How does a small protein grip a surface where oily side chains lie among acidic groups and exposed backbone? Covering the oily parts is favorable, but any polar group that loses its water needs a new partner. That is the problem posed by our target, a putative phage-related DNA binding protein from Enterobacterales.

The target sequence: MAIQYITNSKGEKLSAIVPMDLFKKLIFNSELDELYEYLETERGPSDNVKYPNEVINIFSSKNCTMQAAWRLYRGMTQKQVAEKLGITQATVSEFEKSEKPRKDNLERLAQLYKCDPEQLTLE

The starting design, a 90-residue minibinder that meets the target with two helices: SYYTLYEVKLVLDVEDPKLARRTRRALYRLLRRFANEATQDGDIFVPRFRTKGTSKNMKNLMTMIVNKVKRAFGIKGLSSELVSEKLVKD

Every structure here is predicted, and every outcome is inferred from those models rather than measured. We compare each trial with the reference, the best design so far. Mutations are always in the binder.

## Trial 1: Position 32

We begin with lysine in place of Arg32, a first-helix residue that grazes the target's Asn48 and Lys50. The variant is predicted to bind more weakly. It has no reliable modelled placement, and such faint original contacts do not explain why.

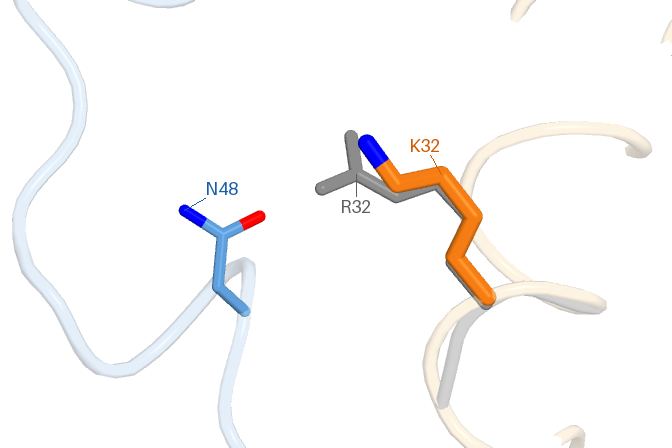
Lysine (orange) in place of Arg32 (gray), overlaid on the reference pose, with target Asn48 (blue). In every panel, a dashed line is a polar contact in that particular model; the discussion ignores those that don't recur across predictions.

## Trial 2: Position 22

Next comes glutamate in place of Arg22, which rests against target Phe28. This ranks worse, and the docking becomes uncertain. A negative charge may be unwelcome near the target's acidic Glu31 and Asp33.

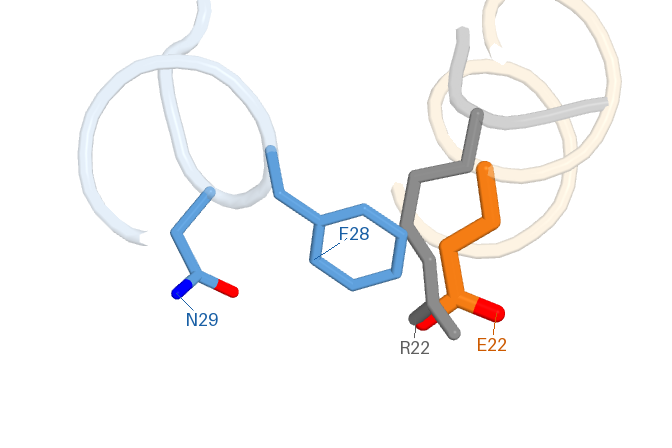
Glutamate in place of Arg22, with target Phe28 and Asn29.

## Trial 3: Positions 35 and 68

Now take arginine in place of Ala35, a loop residue skimming target Lys50, and leucine in place of Lys68, which meets target Leu122 from the second helix. The pair is predicted to weaken binding greatly. No dependable complex emerges, and we cannot divide the blame.

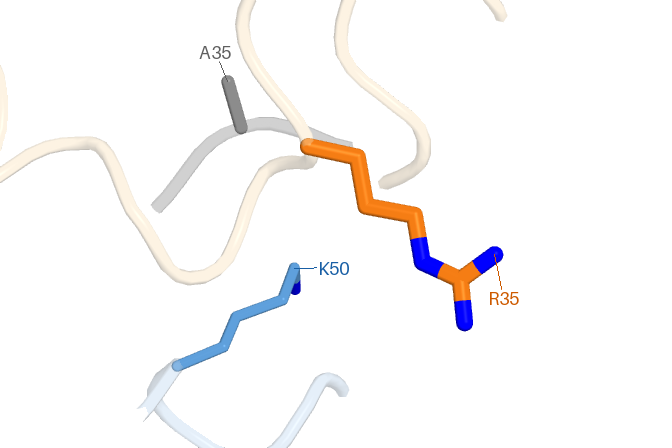
Arginine in place of Ala35, overlaid on the reference pose, with target Lys50.

## Trial 4: Positions 33 and 68

Here we have leucine in place of Arg33 and tyrosine in place of Lys68. Arg33 lies against target Tyr51, pairs backbones with it, and hydrogen-bonds to the backbone of Glu118; Lys68 touches Leu122. The result ranks far worse, without a convincing docked arrangement. Leucine's inability to make side-chain hydrogen bonds may matter, though neither mutation is isolated.

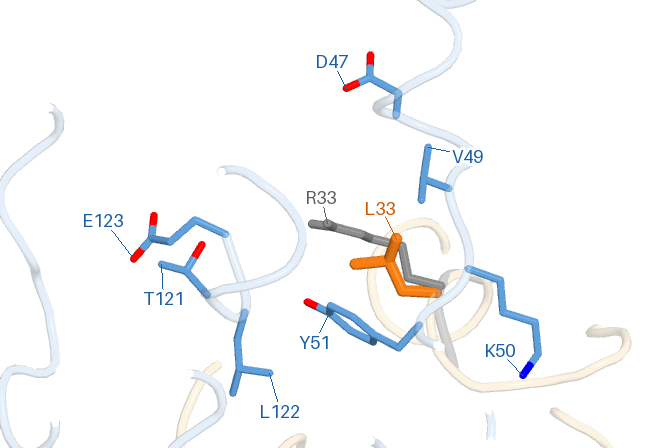
Leucine in place of Arg33, overlaid on the reference pose, with target Val49, Tyr51 and Thr121.

## Trial 5: Position 26

Consider phenylalanine in place of Ala26, a first-helix residue with no lasting target contact. This design is predicted to bind far more tightly and becomes the reference. The ring only brushes target Leu122 and Glu123. It may fill spare room or steady the helix, but those light contacts hardly explain so large a gain.

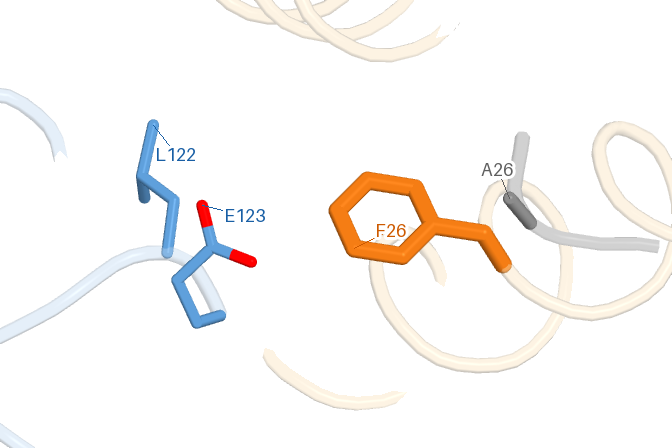
Phenylalanine in place of Ala26, with target Leu122 and Glu123.

## Trial 6: Positions 21 and 35

This trial combines alanine in place of Arg21 with glycine in place of Ala35. From the first helix, Arg21 forms a salt bridge to target Asp33 and hydrogen bonds to Ser30 and Tyr36, while the Ala35 backbone bonds to target Lys50.

The combination ranks far worse. Ala21 loses touch and Gly35 scarcely reaches Lys50. Despite new hydrogen bonds elsewhere, binder Phe34 comes away from target Phe59, Met66 and Leu122. A flexible glycine might unsettle that neighboring ring, but either mutation could contribute.

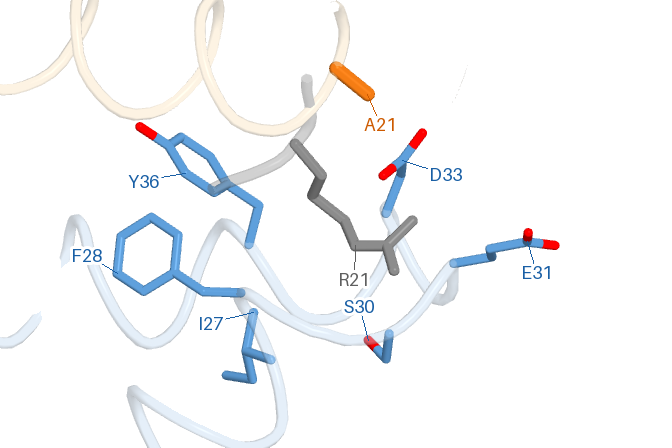
Alanine in place of Arg21, with target Ser30, Asp33 and Tyr36.

## Trial 7: Position 33

What about phenylalanine in place of Arg33? In this reference, the arginine lies on target Tyr51 and hydrogen-bonds to it and to the backbones of Val49 and Glu118. The mutation is predicted to weaken binding sharply, leaving the binder's placement unresolved. A ring offers packing, but presumably cannot make up for those polar links.

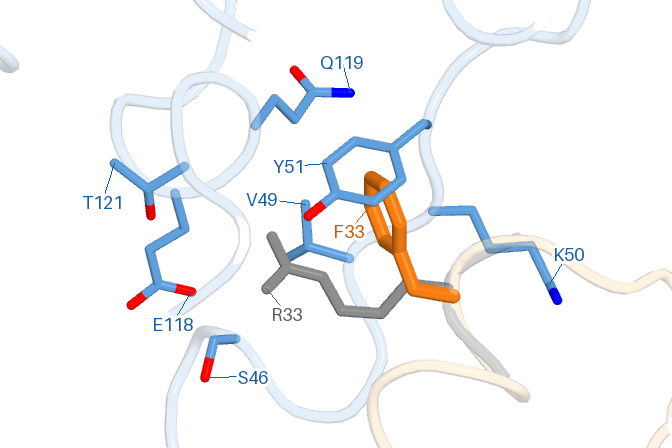
Phenylalanine in place of Arg33, overlaid on the reference pose, with target Val49, Tyr51 and Glu118.

## Trial 8: Positions 68 and 72

On the second helix we have tyrosine in place of Lys68 and lysine in place of Ala72. Lys68 now touches target Leu122 and pairs with Glu123; Ala72 has no consistent partner.

The design ranks better, and both mutations join the reference. Tyr68 lies on Leu122 and hydrogen-bonds to Glu123, Lys72 takes over the salt bridge, and binder Phe26 settles against Glu123. Together the mutations seem to enclose the end of the target chain more fully, though neither earns the credit alone.

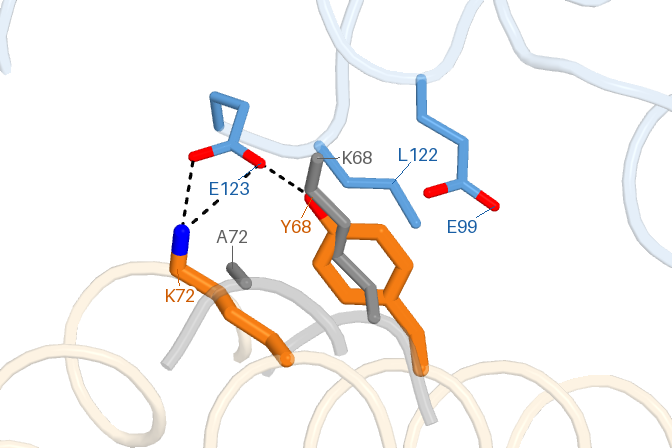
Tyrosine in place of Lys68 and lysine in place of Ala72, with target Glu99, Leu122 and Glu123.

## Trial 9: Positions 35 and 64

Next are tryptophan in place of Ala35, which lightly touches target Lys50, and glutamine in place of Met64, a second-helix residue leaning on target Phe59 and Asn63. The variant is predicted to bind more weakly. Trp35 adds little contact, while Gln64 keeps both partners and bonds to the Phe59 backbone. An amide may suit this aromatic neighbor less than methionine does, or the bulky tryptophan may strain the loop.

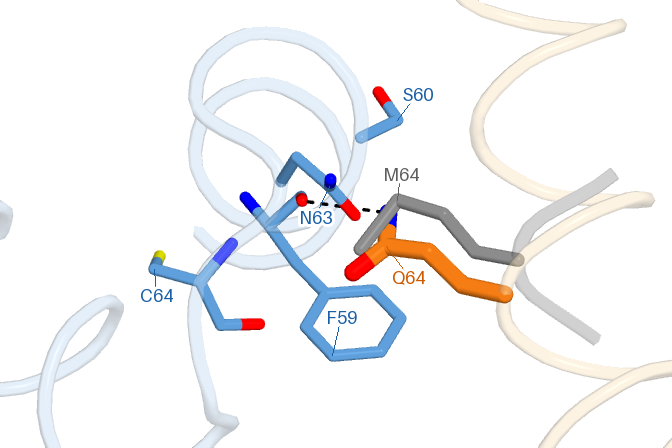
Glutamine in place of Met64, with target Phe59 and Asn63.

## Trial 10: Positions 21 and 32

Take histidine in place of Arg21, which contacts target Glu31 and Asp33, with glutamine in place of Arg32, which skims target Arg43, Asn48 and Lys50. The ranking is essentially unchanged, so the reference stays. The binder shifts and His21 disengages, while the backbones of binder Gln32 and Ala35 bond to Lys50. Gains and losses may cancel.

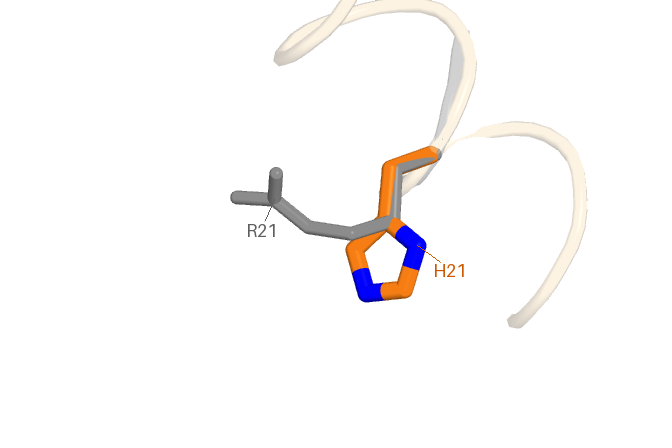
Histidine in place of Arg21, with the reference overlaid on the new pose and no target residue near enough to draw.

## Trial 11: Position 25

Now we have phenylalanine in place of Arg25, a first-helix residue that rests on target Phe28 and Tyr36 and bonds to the Phe28 backbone. Predicted binding holds about level, and the mutation is not kept. The ring meets Tyr36 and Glu40, while binder Arg21 picks up the bond to Phe28, perhaps compensating.

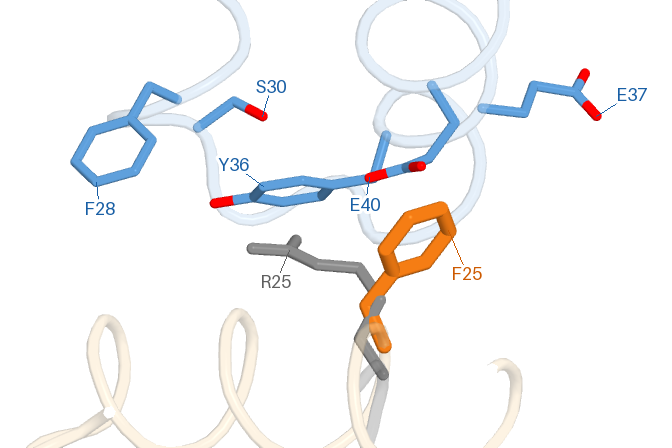
Phenylalanine in place of Arg25, with target Phe28, Tyr36 and Glu40.

## Trial 12: Position 30

Further along that helix comes aspartate in place of Leu30, which sits against target Leu122. This ranks far worse. Asp30 finds no stable partner, and binder Arg21 and Arg71 lose their salt bridges to target Asp33 and Glu99. A short, charged side chain is probably a poor match for the oily Leu122.

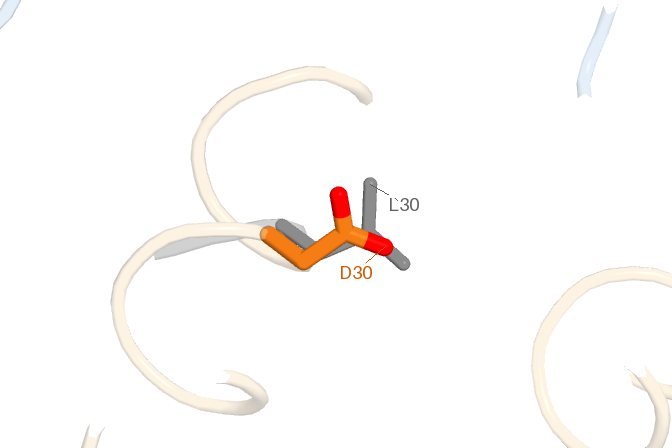
Aspartate in place of Leu30, with the reference overlaid on the new pose and no target residue near enough to draw.

## Trial 13: Position 25

What happens with lysine in place of Arg25, the neighbor of target Phe28 and Tyr36? The variant is predicted to bind about as tightly, and the reference stands. Lys25 merely brushes target Asp33, suggesting that arginine's particular contacts here are dispensable.

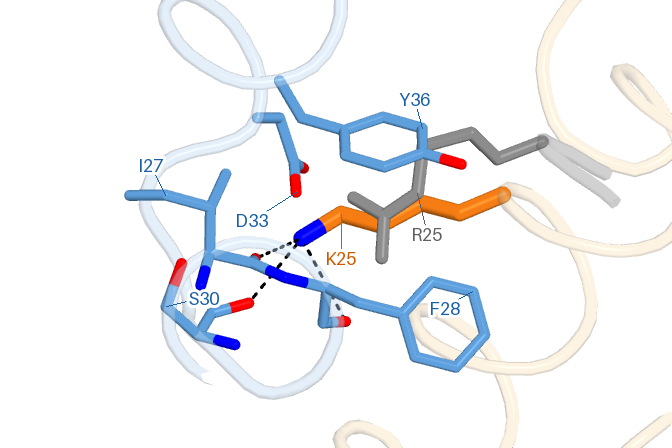
Lysine in place of Arg25, with target Phe28, Asp33 and Tyr36.

## Trial 14: Positions 60 and 64

This pair is arginine in place of Asn60, which bonds to the backbone of target Ser60, and glutamine in place of Met64, beside target Phe59 and Asn63. Together they are predicted to weaken binding. Arg60 bonds to the Ser61 backbone instead, and Gln64 engages Phe59 but leaves Asn63. Glutamine has now appeared in two poorer variants, which makes it a suspect without proving the case.

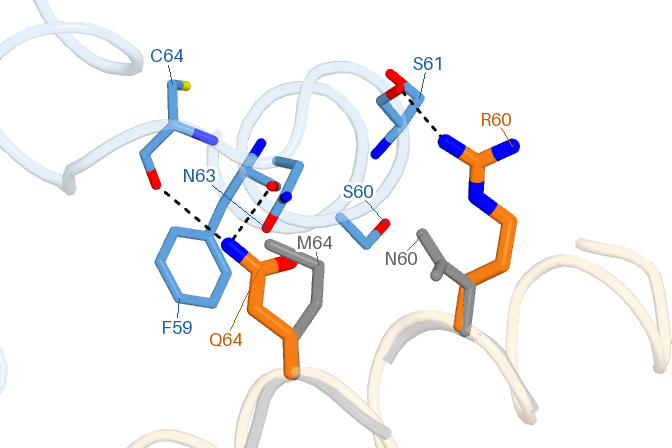
Arginine in place of Asn60 and glutamine in place of Met64, with the reference overlaid on the new pose beside target Phe59, Ser60, Ser61 and Asn63.

## Trial 15: Position 68

Consider isoleucine in place of Tyr68, which covers target Leu122 and hydrogen-bonds to Glu123. The design is predicted to bind far more weakly. Ile68 still touches Leu122, but the hydrogen bond disappears and the binder shifts. Oiliness alone seems insufficient: tyrosine and the earlier lysine both offer length and a polar tip.

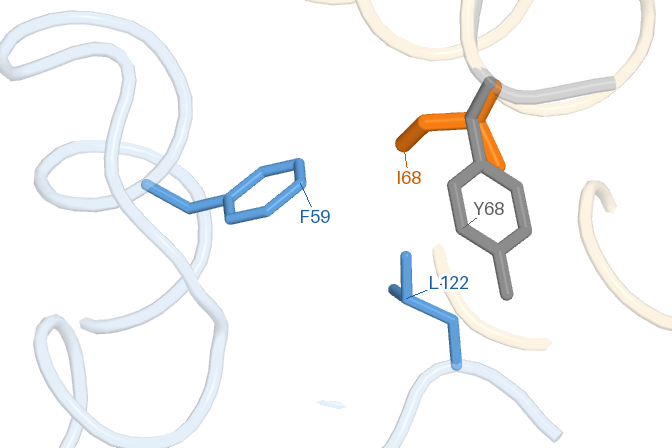
Isoleucine in place of Tyr68, with the reference overlaid on the new pose beside target Phe59 and Leu122.

## Trial 16: Position 33

Next is histidine in place of Arg33, which currently holds target Tyr51 and the backbones of Glu118 and Thr121. It ranks far worse. His33 nestles against target Lys50 and Tyr51 but keeps none of the hydrogen bonds. Although polar, it is probably too short to span these segments, and it is usually uncharged.

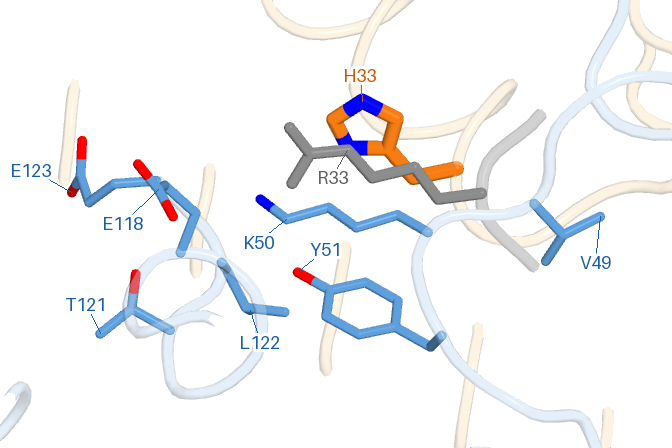
Histidine in place of Arg33, with target Lys50, Tyr51, Glu118 and Thr121.

## Trial 17: Position 33

With valine in place of Arg33, the same links to target Tyr51, Glu118 and Thr121 are in play. This mutation is predicted to weaken binding greatly, and the model gives no trustworthy complex. Valine likely lacks both the reach and the hydrogen-bond donors, and its branched shape is less favorable in a helix.

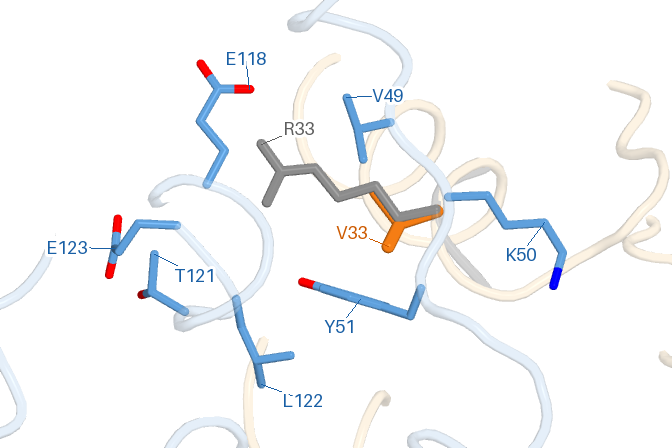
Valine in place of Arg33, overlaid on the reference pose, with target Tyr51, Glu118 and Thr121.

## What this target wants

The best design is that of trial 8, carrying Phe26, Tyr68 and Lys72. It ranks far better than the start, and its interface is predicted with confidence.

Its sequence: SYYTLYEVKLVLDVEDPKLARRTRRFLYRLLRRFANEATQDGDIFVPRFRTKGTSKNMKNLMTMIVNYVKRKFGIKGLSSELVSEKLVKD

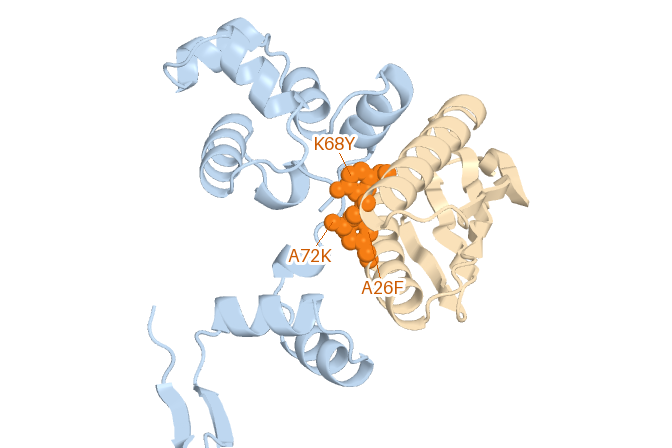
The final complex, with the target pale blue, the binder pale orange and side chains that differ from the start as orange spheres.

The predictions favor arginine at binder position 33, tying target Tyr51 to the backbone near the chain's end. They also favor a nonpolar center, with binder Leu30 on target Leu122. Binder Phe34, Leu61 and Met64 gather around target Phe59, though none of these is tested alone.

Around target Leu122 and Glu123, the preferred combination is phenylalanine at 26, tyrosine at 68 and lysine at 72. At the edges, binder Arg21 and Arg71 meet acidic partners, and arginine is best retained at 22 and 32. Position 25 is more forgiving, accepting phenylalanine or lysine.

The predictions argue against acidic residues at 22 or 30, a short, purely oily side chain at 68, and any replacement at 33 that gives up arginine's reach and hydrogen bonds.